The target is a ParB/Sulfiredoxin domain-containing protein from Actinomycetota. Its binding site is a largely helical surface, approached here by a nanobody (VHH) of 124 residues. All structures and effects on binding were computed by a predictive model, and none was measured.

Target sequence: MKVRWAKDPQPHDYPAAASYLALLGSGVDAERLVGVLARAPIVFHPAKDLLRASRLGLLPATDPYVAKDLKRIRKGKELSPVLLLRGNLLGVSLQILDGYHRVCASYHLSDDTPVSAQIVSLDDDPAPEPHS

Starting binder: EVQLLESGGGEVQPGGSLRLSCAASGFTLSSAWTSWYRQAPGKQREWVSTIGPVGVTLYAESVKGRFTISRDNAKNTLYLQMSSLRAEDTAVYYCAKLEVVPGRYSREPGDDYWGQGTLVTVKP

Modelled complex:
């Protein structure tokens, strides 16, 4: 059984990532980073590596949101790419801005299941948006 | 109470242009994430575009380069400028105020506030 990954995010994925980032910094910075993230290329990383880099635990298959994602996978439905903020070597881990349950669901299929992701770094310096 | 009222729908030729409006009340557009969605007959609702409080814009791949989301904060009105319209753009278009919860978890779309919709028909 393999995970099918959508090309586009779910409607709330980027606003959810922005809301999470706003807990870490200003809402202006969070929204700007989400704009950069939305334009980032899709990359793939094994589920085990995402959990290890983020220092997050594996949620059980019985977790309501993990189970919902597993049901989508069993039905052949698509999951949206997960959204990531790169950590640093000074002690800030990878941040899963959106998609933690999708990573866990993927892990339950196999710990090396490739997870579709977009990733941004704080040192990415985007051009200003022309529409605002 | 949050209210959203769409307008500006109508019939248009393929390749044509149309601007939709969404008058918002009960909240300030510059403090919210707001979106356009569309629903063709017999199909599920499809996300089109989102604009954030600061003004960052996001687009579904199917409309990139053809549609532009914007707003007028003084009028508290959200816009969708549509161009290069195709038959597959025929749908009822809805504006929405997204309810966004901080954290790592995705939210369900059913927590949002919705307008009643405006019909766009692209002639064959």

Numbering runs sequentially along each chain and follows no antibody scheme. In the starting complex, the binder's CDR1 residue W33 lay against target P15, A18 and E31, while V54, G55 and V56 in CDR2 made backbone hydrogen bonds to that same E31. Framework residues Y37 and W47 met target P11, and CDR3 reached target H12, P15 and K68. Each variant was built on the current lead, meaning the best design up to that point.

The first variant combined V100I and R107Y in CDR3. The valine had rested on target P15, and the arginine had only grazed target H12. Together, the changes were predicted to make the binder far more potent. The pose shifted, with I100 contacting target H12, P15 and A16, and Y107 lying across target A16, S19, Y20 and L23. Binder R104 also gained a salt bridge to target D63, and binder Y105 reached target L59 and Y100. Fuller nonpolar coverage of the helical surface probably helped, though neither change was tested alone. This variant became the current lead.

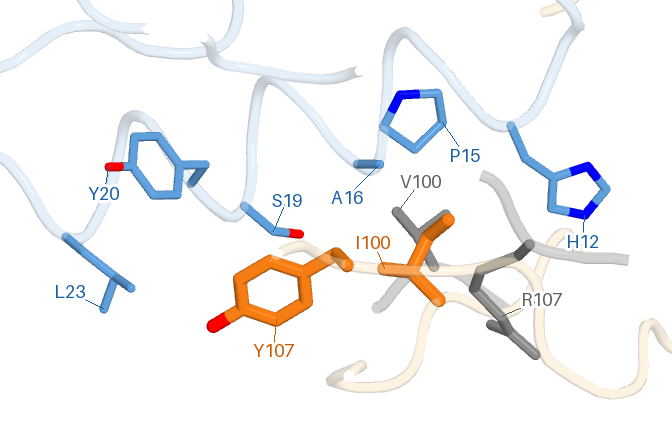
V100I and R107Y beside target H12, P15, A16, S19, Y20 and L23, with the old binder laid onto the new pose, old side chains in gray, new ones in orange and target residues in blue. Throughout, dashed lines are the polar contacts of just the one model drawn; some don't hold up in repeat predictions, and the text doesn't count them.

Next came R104E with Y107T. The arginine had paired with target D63 and leaned on Y65, while the tyrosine had covered the target's A16, S19, Y20 and L23. Predicted binding dropped. E104 only brushed target Y65, T107 had no stable partner, and binder Y105 lost its packing on target L59 and Y100. An acid near target D63 may have been repelled, and threonine was probably too short to replace the ring.

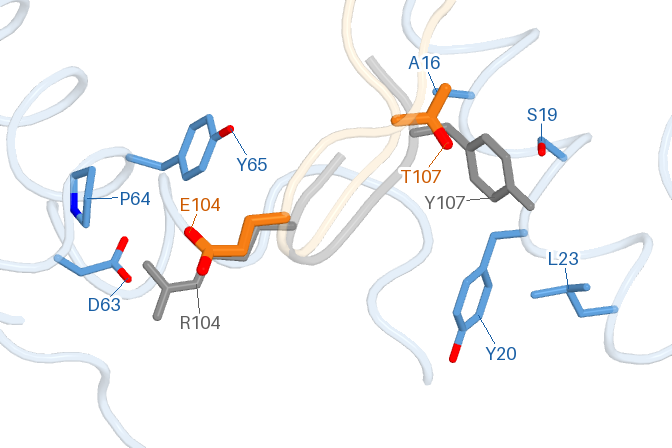
R104E and Y107T with target A16, S19, Y20, L23, D63 and Y65.

L98Y replaced a CDR3 leucine that sat against target H12. In the model, this variant fell far short of the current lead. The tyrosine touched target H12 and P15, but the pose moved, costing binder I100 its contacts with target H12 and A16, and binder R104 its salt bridge. The ring was probably too bulky to fit without displacing the loop.

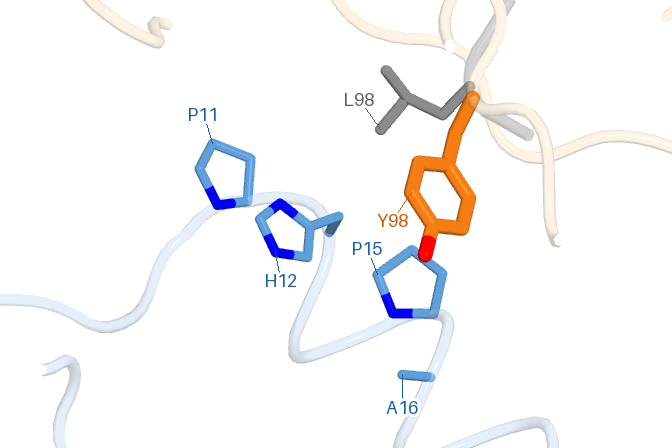
L98Y near target P11, H12, P15 and A16.

G52Y in CDR2 was paired with I100P. The glycine had hardly touched target E31, whereas the isoleucine had packed against target H12, P15 and A16. Computed binding was severely impaired. No reliable pose emerged, so contacts could not explain the loss. Crowding by tyrosine and a proline-induced distortion of CDR3 were both plausible.

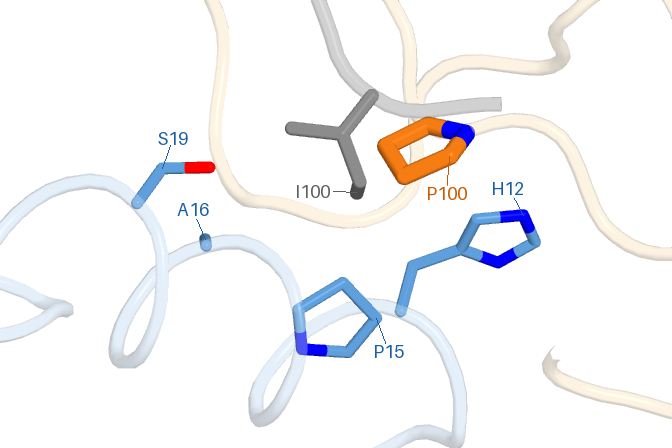
I100P with target H12, P15, A16 and S19.

L58I and L98V altered two leucines, the first in CDR2 against target Y14 and the second against target H12. The pair left the binder less potent in the prediction. I58 added target A38 and V98 added target P15, but the pose shifted. CDR3 gained contacts with target Y65 and H12 while losing others with A16, D63 and L59. Branching close to the backbone may have reseated the binder less favorably, with either change a possible cause.

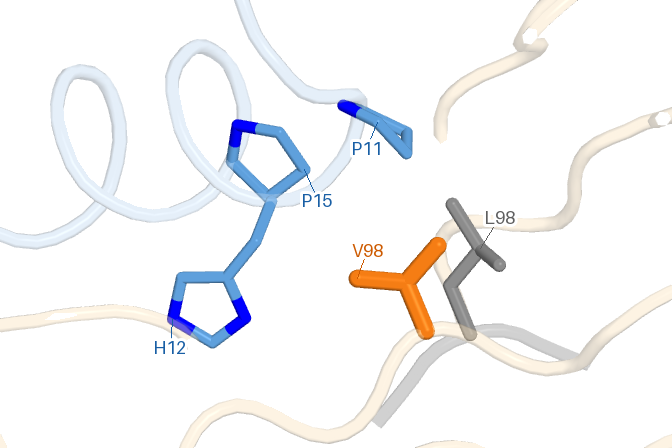
L98V beside target P11, H12 and P15.

T28A in CDR1 and G103I in CDR3 changed two residues that had no lasting contact with the target. Modelled binding rose. A28 stayed out of contact, while I103 settled against target Y65 and H101, making the new hydrophobic packing the likelier, though unisolated, cause. The salt bridge from binder R104 to target D63 disappeared, suggesting that it was dispensable. Both changes were carried forward in the current lead.

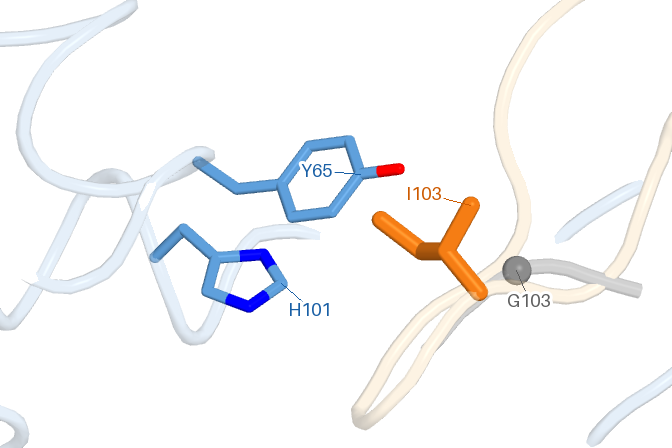
G103I with target Y65 and H101.

G52L put a side chain on the CDR2 glycine that skimmed target E31. The variant was predicted to underperform the current lead. L52 reached target V34, and binder W33 gained target Y14 and V34, but binder V54 and G55 lost their backbone hydrogen bonds to target E31, and V54 left target V28. Bulk here seemed to pry CDR2 out of position, which would also fit the G52Y variant.

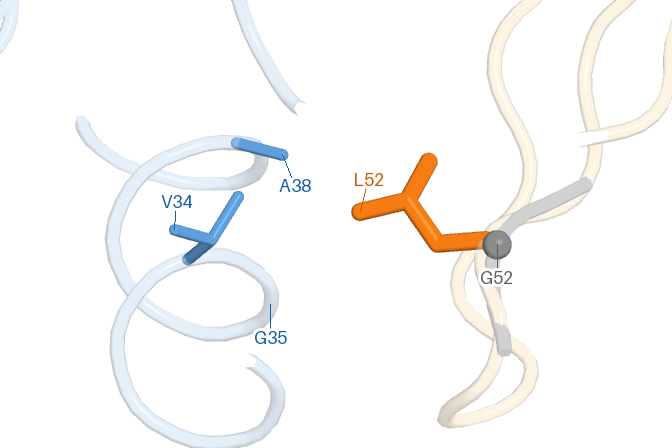
G52L near target V34, G35 and A38, with the old binder laid onto the new pose.

R104T and S106R were tried together. By now the arginine had no steady partner, and the serine only brushed target D98 and H101. Binding was strongly impaired in the model. T104 made a backbone hydrogen bond to target H101, and R106 packed on that histidine but brought its positive charge close to target K68 and R102. Repulsion was a likely cause, although R104T may have contributed.

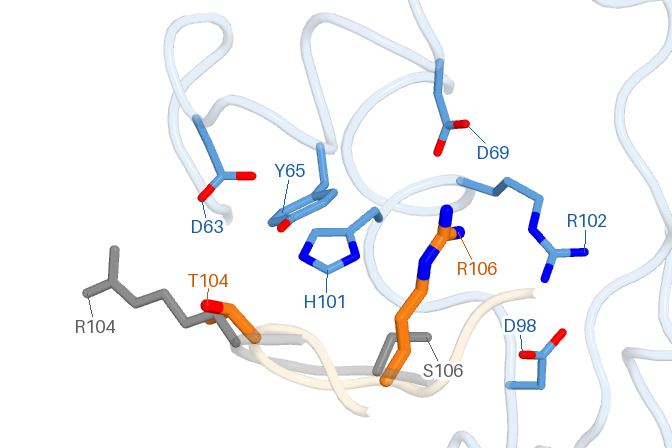
R104T and S106R among target D63, Y65, D69, D98, H101 and R102.

L98I exchanged the leucine on target H12 for its isomer. The binder was predicted to be about equally potent, and the current lead kept leucine. I98 retained target H12 and added P15. An aliphatic side chain of the same size apparently fitted, but the extra contact brought no evident benefit.

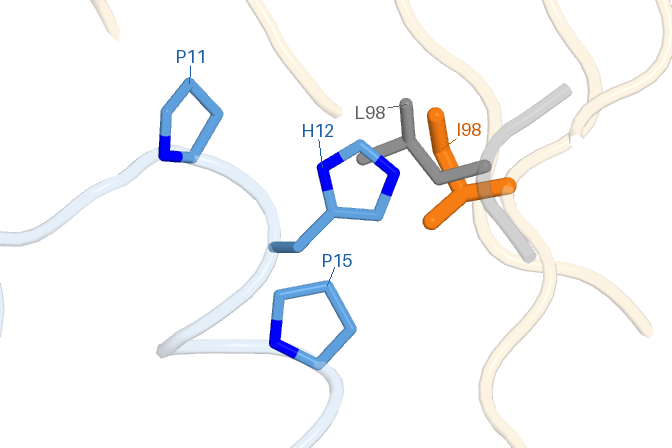
L98I against target P11, H12 and P15.

Y105V removed the CDR3 ring that lay on target L59 and Y100. Predicted binding dropped sharply. The valine touched target Y100 and H101 but no longer reached L59, and the return of binder R104's salt bridge to target D63 did not compensate. As a single change, this pointed to a need for the tyrosine's reach and broad face.

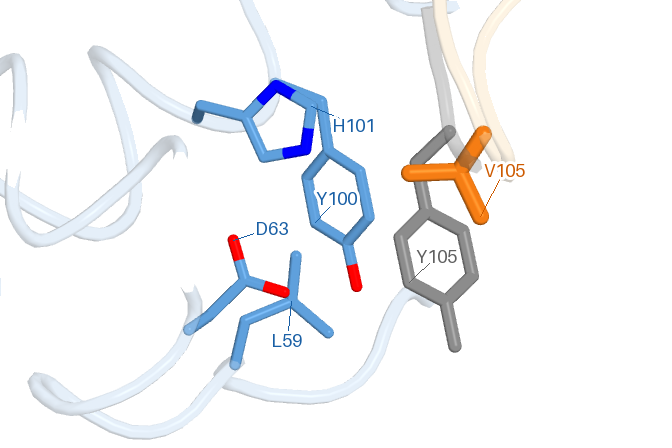
Y105V with target L59, D63, Y100 and H101.

W33N replaced the CDR1 tryptophan spanning target P15, A18 and E31. Its computed binding trailed the current lead by a wide margin. The model could not place the binder with confidence, leaving no new contacts to interpret. A small polar amide presumably could not stand in for the large indole surface.

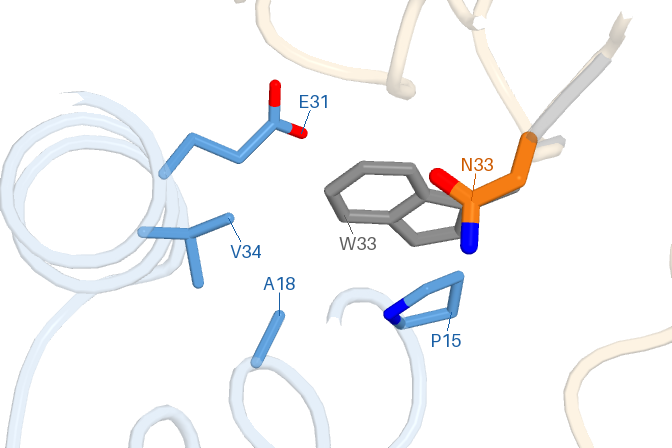
W33N near target P15, A18, E31 and V34, with the variant laid onto the earlier design's pose.

G55Y was combined with Y105N. The glycine had made a backbone hydrogen bond to target E31, and the tyrosine had covered target L59 and Y100. Predicted binding was impaired. Y55 kept the backbone bond, added a hydrogen bond to target D29 and packed on target E31 and R32. However, N105 retained only target Y100, and binder V54 lost target V28. Those losses may have outweighed the additions, consistent with Y105V.

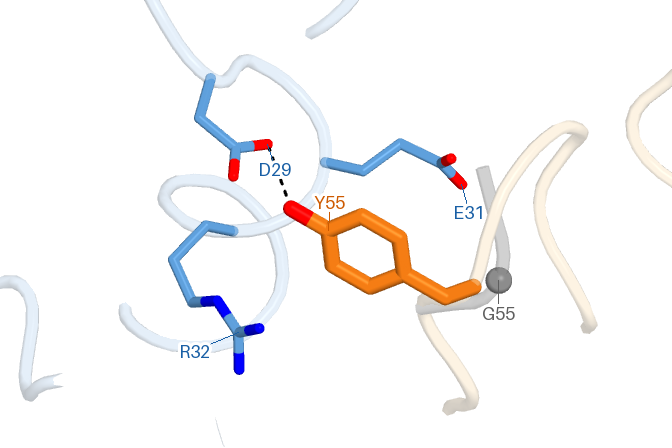
G55Y beside target D29, E31 and R32.

V54N and P109T changed a CDR2 valine that contacted target V28 and E31 and a CDR3 proline that rested on target H12. The model rated the resulting binder less potent. N54 kept its packing and backbone bond with target E31 but lost V28, while T109 still touched target H12. The missing valine-to-valine contact was a plausible cause, as was a looser CDR3 without its proline.

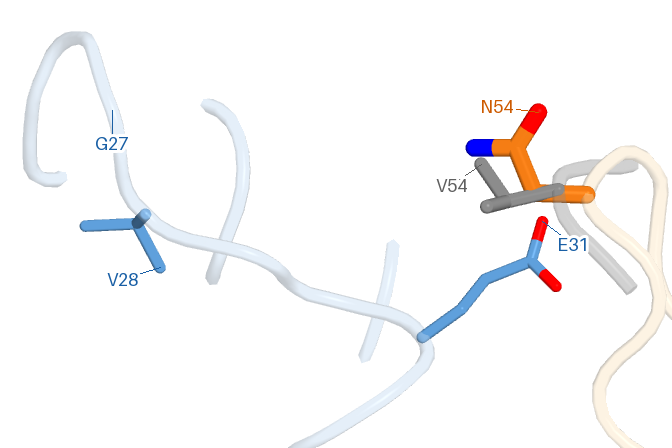
V54N with target G27, V28 and E31.

W33L came with L58I. The tryptophan had covered target P15, A18 and E31, and the leucine had touched target Y14 and V34. Computed binding fell steeply, with no dependable pose to inspect. Read alongside W33N, this suggested that hydrophobicity alone could not replace the indole, although L58I had also appeared in an earlier losing variant.

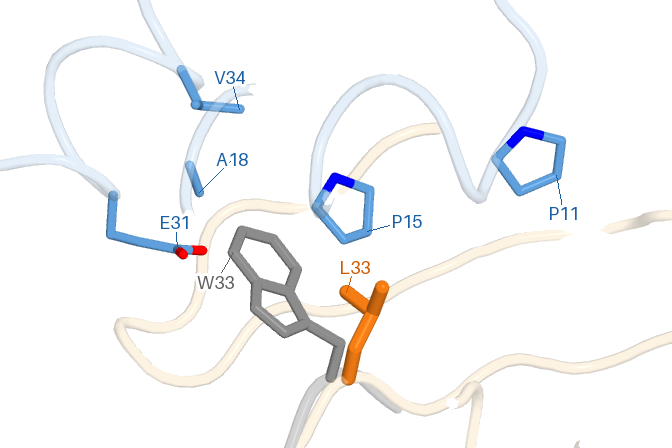
W33L near target P11, P15, A18, E31 and V34.

S106G removed the CDR3 side chain that lightly touched target D98 and H101. The variant outperformed the current lead in predicted binding and took its place. G106 made no stable contact with the target, so contacts did not explain the gain. Glycine may have eased the backbone geometry between binder Y105 and Y107.

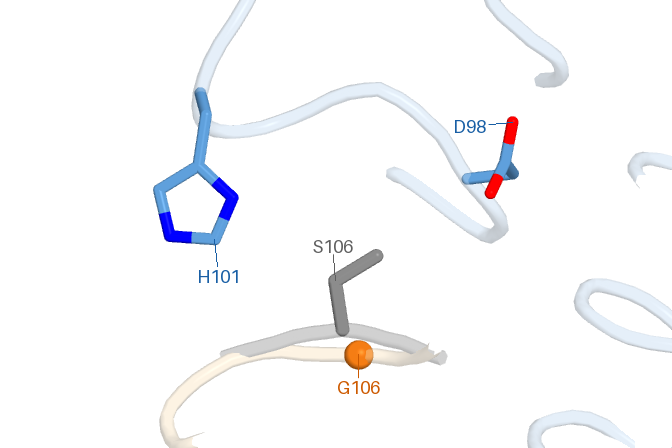
S106G beside target D98 and H101.

P53Q and I100W replaced a CDR2 proline that grazed target E31 and the isoleucine now resting on target H12 and P15. Modelled binding was weakened. Q53 made a backbone hydrogen bond to target E31, while W100 packed on target P15 and A16 and hydrogen-bonded to S19, but left H12. Despite gains elsewhere, including framework contacts with target D8 and P9, binder W33 lost target A18 and binder L58 lost target V34. The large ring may have disturbed the surrounding fit, though its effect was not isolated.

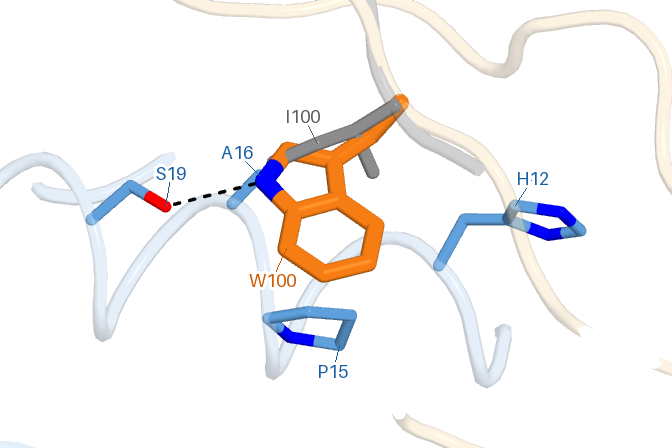
I100W with target H12, P15, A16 and S19.

Y105E and Y107K put charges in place of two CDR3 tyrosines, one on target L59 and Y100 and the other on target A16 and S19. The changes were predicted to make the binder much less potent. Neither new side chain held a contact, and binder W33 and L58 again lost target A18 and V34, respectively. Charged groups are costly to take out of water and probably suited these patches poorly.

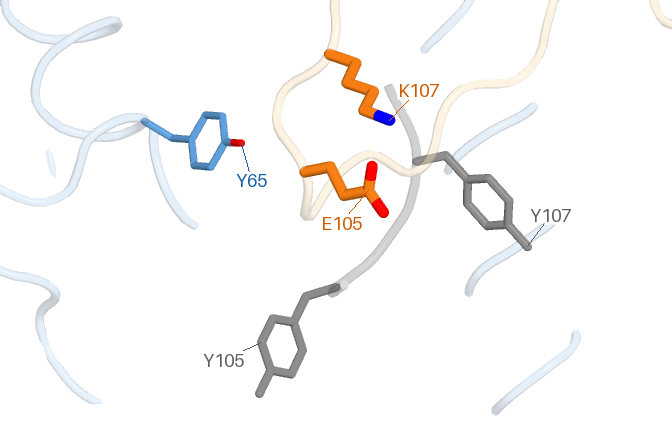
Y105E and Y107K with target Y65, the old binder laid onto the new pose.

G55H was paired with I100S. The glycine had bonded through its backbone to target E31, and the isoleucine had covered target H12 and P15. Expected binding dropped. H55 preserved the backbone bond, but S100 scarcely reached target H12. Lost nonpolar packing at binder position 100 was the simpler explanation, without excluding a cost from the histidine.

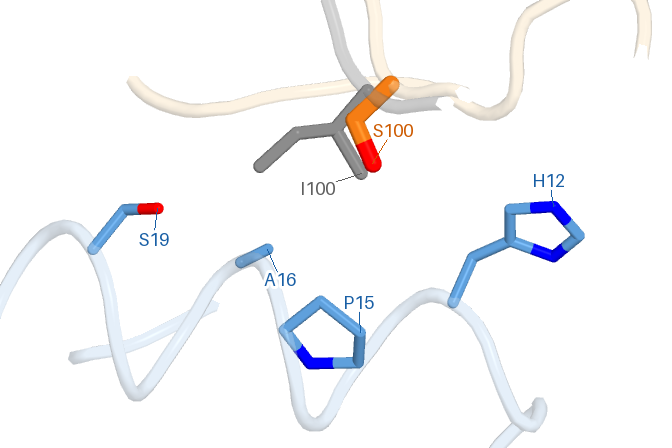
I100S near target H12, P15, A16 and S19.

The best design overall was the S106G variant, which also carried T28A, V100I, G103I and R107Y. It was predicted to bind far better than the start, with a confidently modelled interface.

Final binder: EVQLLESGGGEVQPGGSLRLSCAASGFALSSAWTSWYRQAPGKQREWVSTIGPVGVTLYAESVKGRFTISRDNAKNTLYLQMSSLRAEDTAVYYCAKLEIVPIRYGYEPGDDYWGQGTLVTVKP

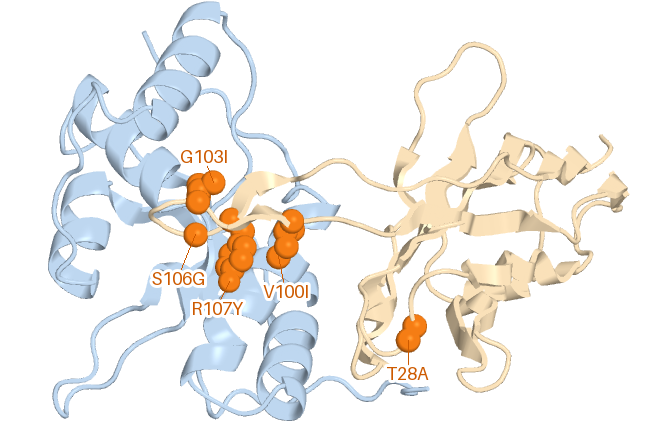
The whole final complex, with the target in pale blue, the binder in pale orange and side chains that differ from the start as orange spheres.

For this target, the predictions favored broad aromatic and aliphatic packing. Single changes gave the clearest support to binder W33, over target P15, A18 and E31, and binder Y105, over target L59 and Y100. Paired changes supported isoleucine at binder position 100 against target H12 and P15, isoleucine at 103 against target Y65 and H101, and tyrosine at 107 against target A16 and S19. Binder position 98 accepted leucine or isoleucine beside target H12. CDR2 did best with its backbone at 54 to 56 bonded to target E31, V54 on target V28, and L58 on target Y14 and V34. Glycine was preferred at binder positions 52 and 106.

The predictions argued against shrinking the binder's interface rings or swapping them for charges, adding bulk at 52 or 98, and straying from a medium aliphatic side chain at 100. They also disfavored a positive charge at binder position 106, near target K68 and R102. New contacts tended not to improve predicted binding when they came at the expense of the existing packing or the backbone bonds to target E31.